# Reshaping a nanobody against a plant polygalacturonase

An arginine, set in a loop just beyond a strand of mixed greasy and charged residues, marked the binding site on this target. The protein was a plant polygalacturonase, a pectin-cleaving enzyme, or possibly one domain of it.

Target sequence: MQGGSGSASNIKFIDIEMHRVRNPIIIDQNYCTDRQNPCKEQGSAVQVKDVLYHNITGTSTSDVAIRFDCSKSFACEGFVLRGVDLRRSKGDAAAEAFCDNVKFTGINGHVSPMCPH

Starting nanobody: QVQLQESGGGLVQTGGSLRLSCKASGRTSSIKVMAWSRQAPGKQREFVASITTKEEDEYYSGSVKGRFTVSRDNAKETVYLQMNDLKPEDSAVYYCAANTLDWFGFILDSYDYWGRGTQVTVSS

Here is the predicted structure of the unmutated complex.
Amino acid sequence: MQGGSGSASNIKFIDIEMHRVRNPIIIDQNYCTDRQNPCKEQGSAVQVKDVLYHNITGTSTSDVAIRFDCSKSFACEGFVLRGVDLRRSKGDAAAEAFCDNVKFTGINGHVSPMCPH
Amino acid sequence: QVQLQESGGGLVQTGGSLRLSCKASGRTSSIKVMAWSRQAPGKQREFVASITTKEEDEYYSGSVKGRFTVSRDNAKETVYLQMNDLKPEDSAVYYCAANTLDWFGFILDSYDYWGRGTQVTVSS
């Protein structure tokens, strides 16, 4: 029985299709982003590393289809995006990516949306 | 703290259909994602489908999209997998799984809680 703290590593998302989902790709280590009440960490920080997204397609109801909102203290490392095509389900505007404190070891093939920078 | 029990597996001919159920019990209010994974003999466990408990967003492996549908009965804490147009390569033990964390992606194949599995066998 594993309590509180830990890490998630060697995670592979391969050949995933989705339709009109809110959060197609999300890692959010900064769960408590309420600017009015700074979050007190409950439980443990989770290190996330060595994650592969391969052949991920679909549509998002949110403007931000990729969100890597990782911790400054425990940055997301070893991330690979290999063939990602996520679009907004409504309108012609491109989907967006939000990427903070994530370190990629590979970005291969078509990847949309792309992290800023 | 959360217990998951699958049912509905069995033997079916190619092209047939089955509906799997997974009932959650215990501290179910903390569950954020319920999912189905499967494992064939000698192979690694693979993601099949998932559904979020709040938004009811559905995620599918490419190998089952268009043939399988995940759904949830919020009142009964039960998730379903409707499997249509079954093929021999769909034969596996199907596991129900659940996470209480909503900051991961909803298509993980590493979950906090797992059921014991139910066998699905598709004959040719």

Every structure and every verdict on binding here came from computation, not measurement. Numbering runs sequentially along each chain rather than by an antibody scheme.

Initially, the nanobody's CDR2 loop met target Met18 and Val21 to Asn23, with binder Glu55 forming a salt bridge to Arg22. The framework lay along target Asp15 to Glu17, while CDR3 reached Phe13 and a patch around Ile27. Each candidate was built on, and compared with, the best design so far, called the template.

## 1. Gly105→Phe

Checked in silico, Gly105→Phe looked like a downgrade. This CDR3 glycine had only grazed target Ile26, and the candidate could not be placed confidently on the target. A bulky ring may have crowded the loop. The template was kept.

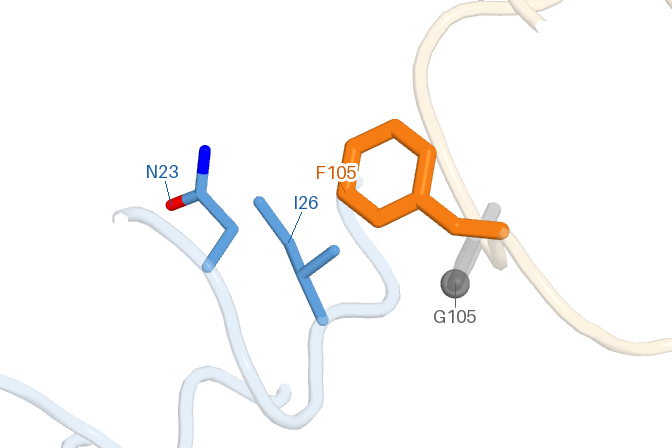
Gly105→Phe overlaid on the template's pose near target Asn23 and Ile26, with the old side chain gray, the new orange and target residues blue. Here and below, any dashes link polar atoms that lie close in one sampled model; the text goes by what most predictions agree on, which may be fewer bonds.

## 2. Asp57→Phe + Gly105→Asp

The Asp57→Phe + Gly105→Asp candidate was predicted to lose affinity and was dropped. In CDR2, Asp57 had rested against target Val21 and Arg22, hydrogen-bonding to the latter's backbone. A phenylalanine side chain cannot make that bond, but without a reliable pose the new CDR3 charge remained equally suspect.

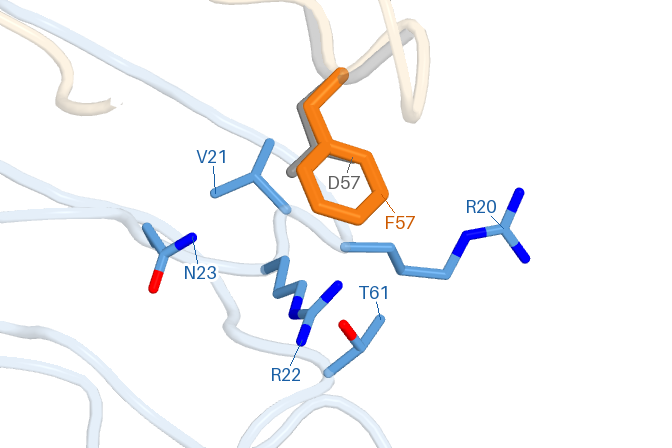
Asp57→Phe overlaid on the template's pose beside target Arg20 to Asn23.

## 3. Ser110→Tyr

Binding was evaluated for Ser110→Tyr, which helped in the prediction. The CDR3 serine had made no lasting contact, whereas tyrosine brushed target Ser7. Elsewhere, binder Trp103 lost its packing against target Asp28. These contacts hardly explained the gain, but Tyr110 entered the template.

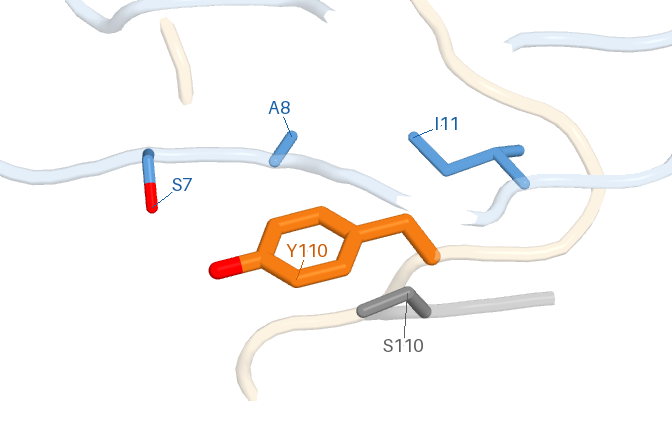
Ser110→Tyr near target Ser7, Ala8 and Ile11.

## 4. Asp102→Tyr + Trp103→Asn

When Asp102→Tyr + Trp103→Asn was put into CDR3, predicted affinity fell sharply. Asp102 had no steady partner in this template, but Trp103 lay against target Gly3, Gln29 and Val46. Losing that broad ring, adding bulk next door, or both could explain why no convincing pose emerged. Neither replacement was kept.

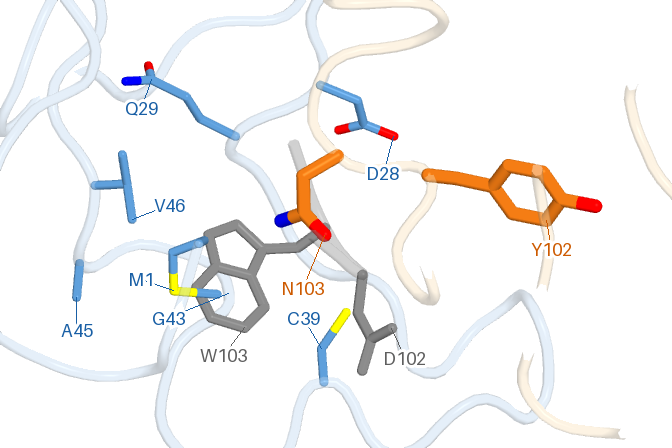
Asp102→Tyr + Trp103→Asn near target Asp28, Gln29 and Val46.

## 5. Tyr110→Glu

The Tyr110→Glu candidate was predicted to bind less tightly than the template, and its pose was uncertain. Tyrosine had outperformed both serine and glutamate despite only skimming target Ser7, perhaps because its ring supported CDR3 itself. Tyr110 stayed.

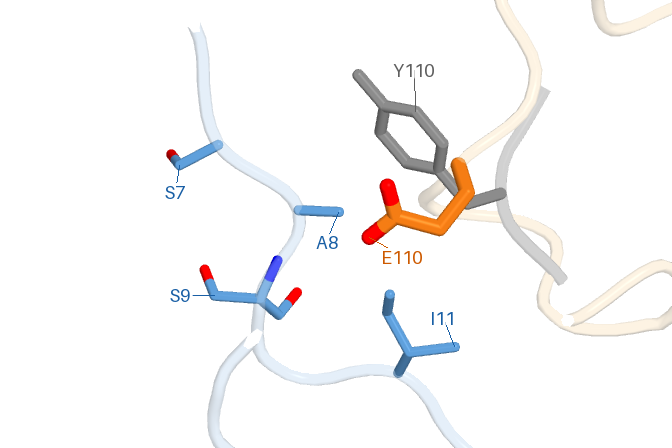
Tyr110→Glu overlaid on the template's pose near target Ser7 and Ile11.

## 6. Asp57→Ala + Trp103→Leu

In silico, Asp57→Ala + Trp103→Leu looked like a severe downgrade. Alanine removed the group that bonded to the target's Arg22 backbone, and leucine offered less surface than the tryptophan beside target Val46. With no dependable pose, their effects could not be separated. The template stood.

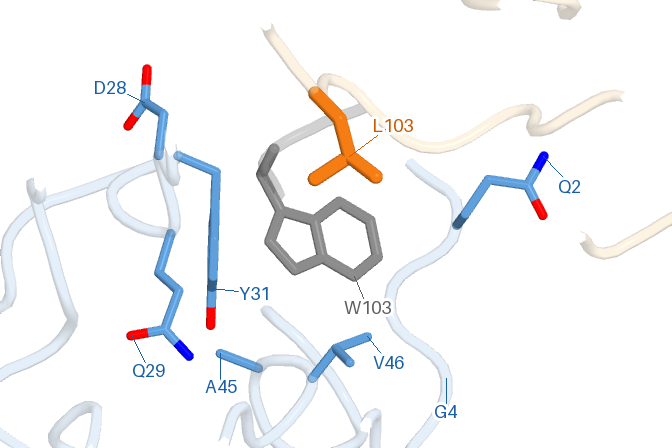
Trp103→Leu overlaid on the template's pose near target Gln29, Tyr31 and Val46.

## 7. Asp109→Gly

The Asp109→Gly candidate was expected to lose affinity and was set aside. Asp109 had lightly touched target Ile11, Lys12 and Phe13, and its replacement left the pose unresolved. Glycine may have loosened CDR3 or removed a weak attraction to the lysine.

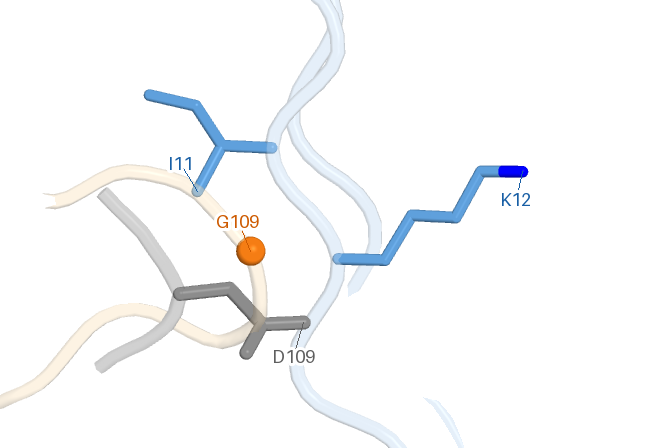
Asp109→Gly beside target Ile11 and Lys12.

## 8. Tyr59→Leu + Tyr110→Phe

Evaluation of Tyr59→Leu + Tyr110→Phe showed it badly hurting predicted binding, with no trustworthy pose. In CDR2, Tyr59 had covered target Met18, Val21 and Pro24 and hydrogen-bonded to the Asn23 backbone. Leucine supplied neither ring nor hydroxyl, making it the likelier cause, although position 110 also lost a hydroxyl. Both tyrosines remained.

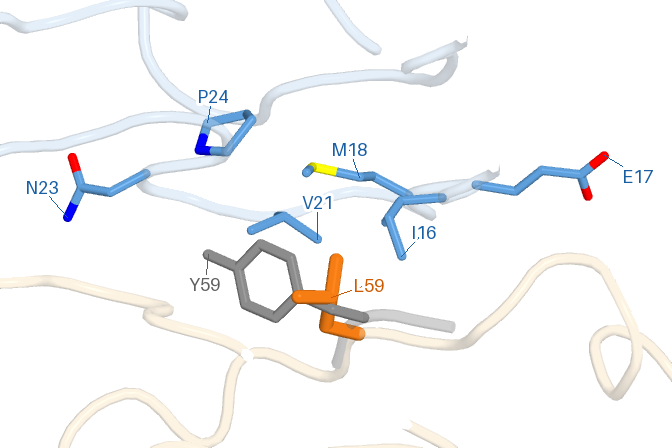
Tyr59→Leu beside target Met18, Val21, Asn23 and Pro24.

## 9. Asp57→Ala + Trp103→Asn

With Asp57→Ala + Trp103→Asn in the binder, predicted affinity rose, and the pair joined the template. The pose shifted: Ala57 touched only target Val21, and Asn103 had no steady contact. Binder Glu56 gained a backbone hydrogen bond to target Arg20, while binder Glu58 bonded to target His19, both backbone to backbone and through a side chain.

In exchange, the binder lost Tyr59's bond to target Asn23, Lys65's salt bridge to target Glu17 and Phe104's packing on target Ala8. Each replacement had fared poorly with a different partner, so the benefit probably depended on the combination and its new pose.

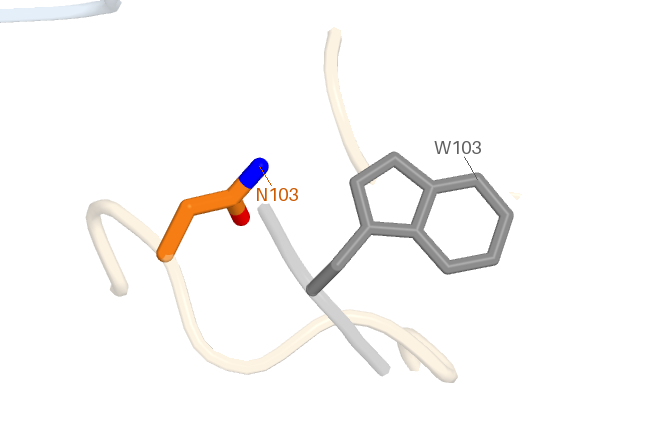
Trp103→Asn with the old binder overlaid on the new pose, where no target residue lay close enough to draw.

## 10. Glu58→Gln + Tyr59→Asp + Phe104→Gly

The Glu58→Gln + Tyr59→Asp + Phe104→Gly candidate was predicted to bind far less tightly than the template and was discarded. It neutralized the partner of target His19, put a charge where a ring had covered target Met18 and Val21, and removed a CDR3 ring that grazed target Ile26. Any of these might have contributed to the lack of a confident pose.

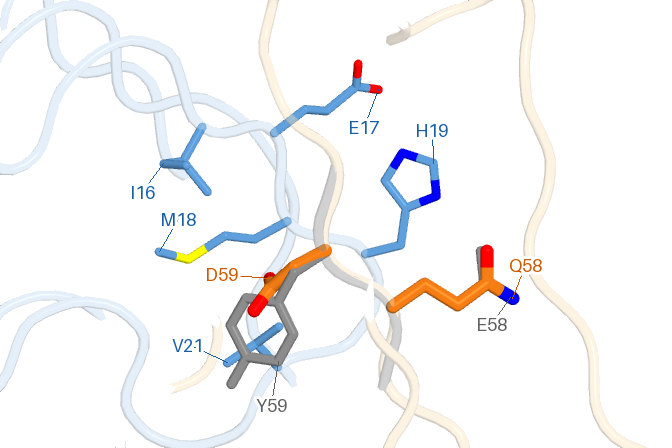
Glu58→Gln + Tyr59→Asp overlaid on the template's pose beside target Met18, His19 and Val21.

## 11. Phe104→Ile + Gly105→Pro

Checked computationally, Phe104→Ile + Gly105→Pro looked about even with the template. Ile104 packed against target Phe13 in place of the old ring's glancing contact with target Ile26. Position 105 had no steady contact before or after. The new hydrophobic pairing brought no clear net gain, and the template was unchanged.

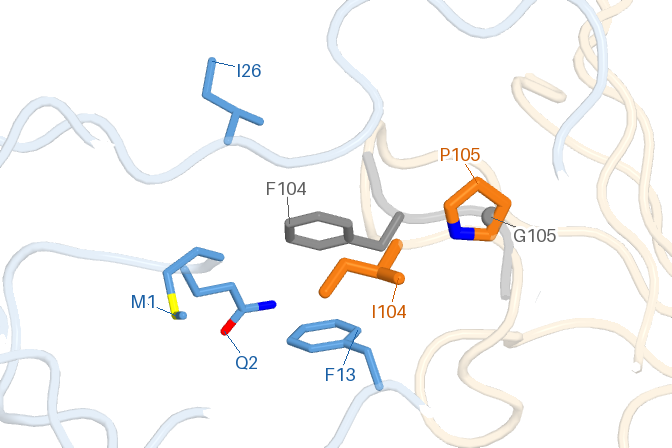
Phe104→Ile + Gly105→Pro near target Phe13 and Ile26.

## 12. Ala57→Gln + Tyr59→Phe

The Ala57→Gln + Tyr59→Phe candidate was predicted to gain affinity and became the template. Gln57 kept the contact with target Val21, reached Arg20 and restored a hydrogen bond to the Arg22 backbone. Phe59 still covered target Met18 and Val21, shedding a hydroxyl that had already lost its partner. Together these apparently outweighed the loss of binder Glu56's bond to target Arg20.

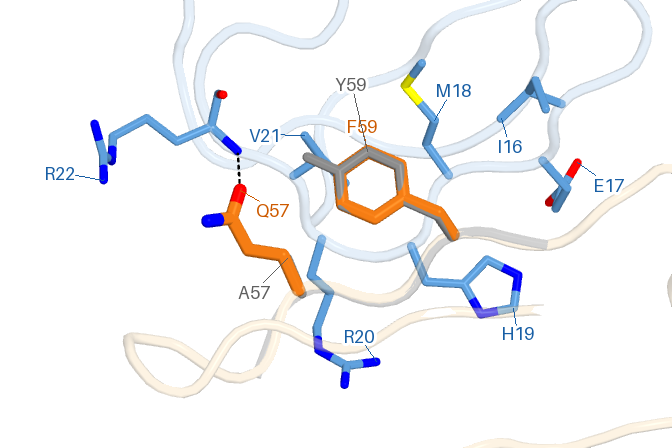
Ala57→Gln + Tyr59→Phe along target Met18 to Arg22.

## 13. Asn103→Thr + Phe106→Ile

On evaluation, Asn103→Thr + Phe106→Ile hurt predicted binding and was not retained. Neither residue at 103 held a steady contact. In CDR3, Phe106 had spanned target Phe13, Ile16 and Met18, but isoleucine no longer reached the methionine. Poorer coverage of this hydrophobic patch was the likelier explanation.

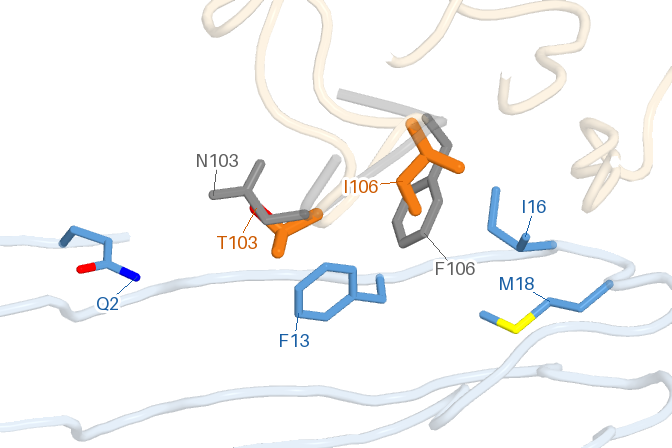
Asn103→Thr + Phe106→Ile near target Phe13, Ile16 and Met18.

## 14. Lys54→Glu + Gln57→Ala + Phe59→Tyr

When Lys54→Glu + Gln57→Ala + Phe59→Tyr was introduced into CDR2, predicted affinity fell. Position 54 stayed clear of the target, and Tyr59 packed as phenylalanine had. Ala57 gave up both the contact with target Arg20 and the bond to Arg22, a plausible cost even though binder Ile107 gained packing on target Phe13. The template was retained.

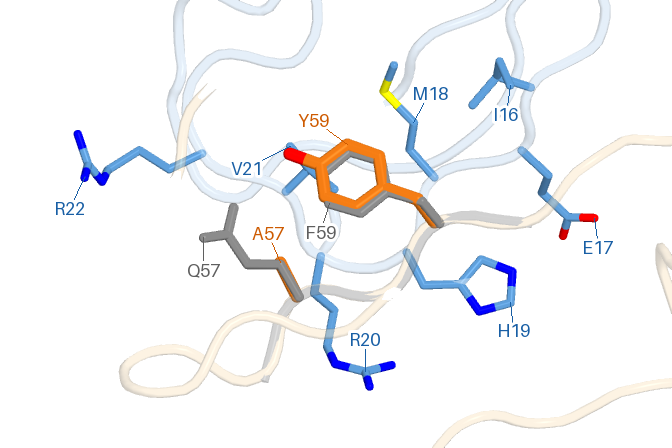
Gln57→Ala + Phe59→Tyr along target Met18 to Arg22.

## 15. Lys54→Asp + Phe104→Ile + Gly105→Pro

The Lys54→Asp + Phe104→Ile + Gly105→Pro candidate was predicted to bind more tightly than the template and replaced it. Ile104 met target Phe13, where Phe104 had lacked a steady partner. Positions 54 and 105 had no lasting contacts in either design. Proline may have stiffened CDR3, and aspartate may have suited the arginine-bearing target loop at a distance. The CDR3 pair had been neutral on an earlier template, however, so no single replacement could be credited.

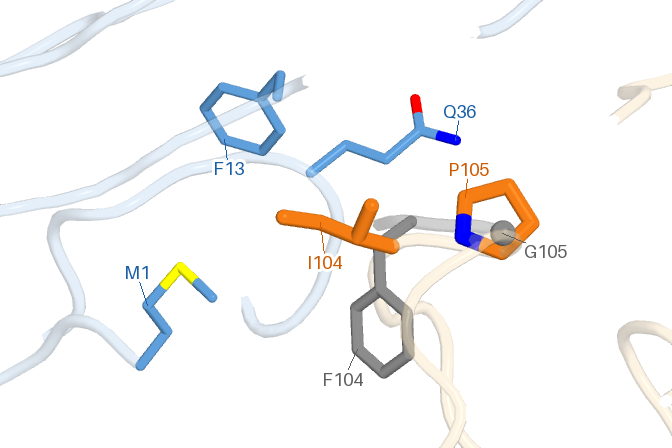
Phe104→Ile + Gly105→Pro near target Met1, Phe13 and Gln36.

## 16. Phe59→Lys + Leu101→Tyr

In silico, Phe59→Lys + Leu101→Tyr looked like a major downgrade and gave no reliable pose. Lysine brought a charge to the greasy surface of target Met18 and Val21. Leu101 had no steady target contact, though a larger residue there might have disturbed CDR3. Neither was adopted.

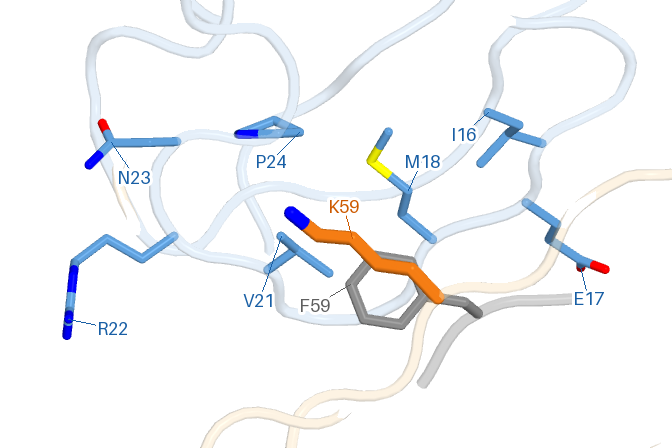
Phe59→Lys beside target Met18, Val21 and Pro24.

## What the target asked of a binder

Candidate 15 was the best overall, with a confidently modelled interface and far better predicted binding than the start. It carried Lys54→Asp + Asp57→Gln + Tyr59→Phe + Trp103→Asn + Phe104→Ile + Gly105→Pro + Ser110→Tyr.

Final nanobody: QVQLQESGGGLVQTGGSLRLSCKASGRTSSIKVMAWSRQAPGKQREFVASITTDEEQEFYSGSVKGRFTVSRDNAKETVYLQMNDLKPEDSAVYYCAANTLDNIPFILDYYDYWGRGTQVTVSS

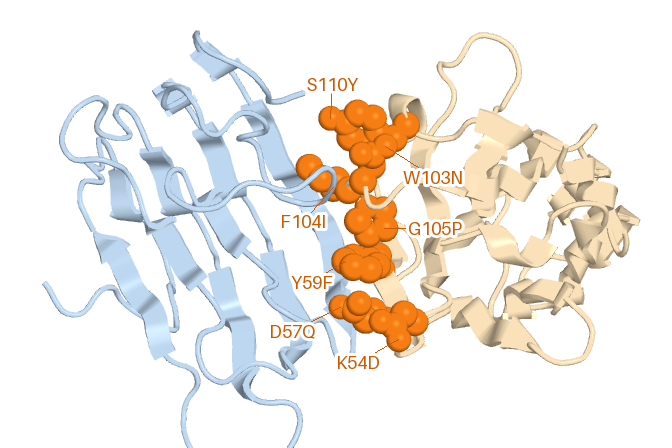
The final complex, with the target pale blue, the binder pale orange and side chains differing from the start as orange spheres.

The predictions favored hydrophobic cover for target Phe13, Ile16, Met18 and Val21. Aromatic rings at binder positions 59 and 106 supplied much of it, joined by Ile104 and framework Phe47.

They also favored polar partners along the same stretch. Binder Gln57 reached the target's Arg22 backbone, Glu55 formed a salt bridge with Arg22, and Glu58 engaged His19 and Arg20. Framework Tyr60 and Gly62 paired backbone to backbone with target Glu17 and Asp15.

The predictions argued against a nonaromatic residue at binder position 59 or a smaller one at 106, although these were only tested alongside other replacements. In the original pose, Phe105, Gly109 and Glu110 were each unfavorable alone, so even CDR3 positions that scarcely touched the target called for care.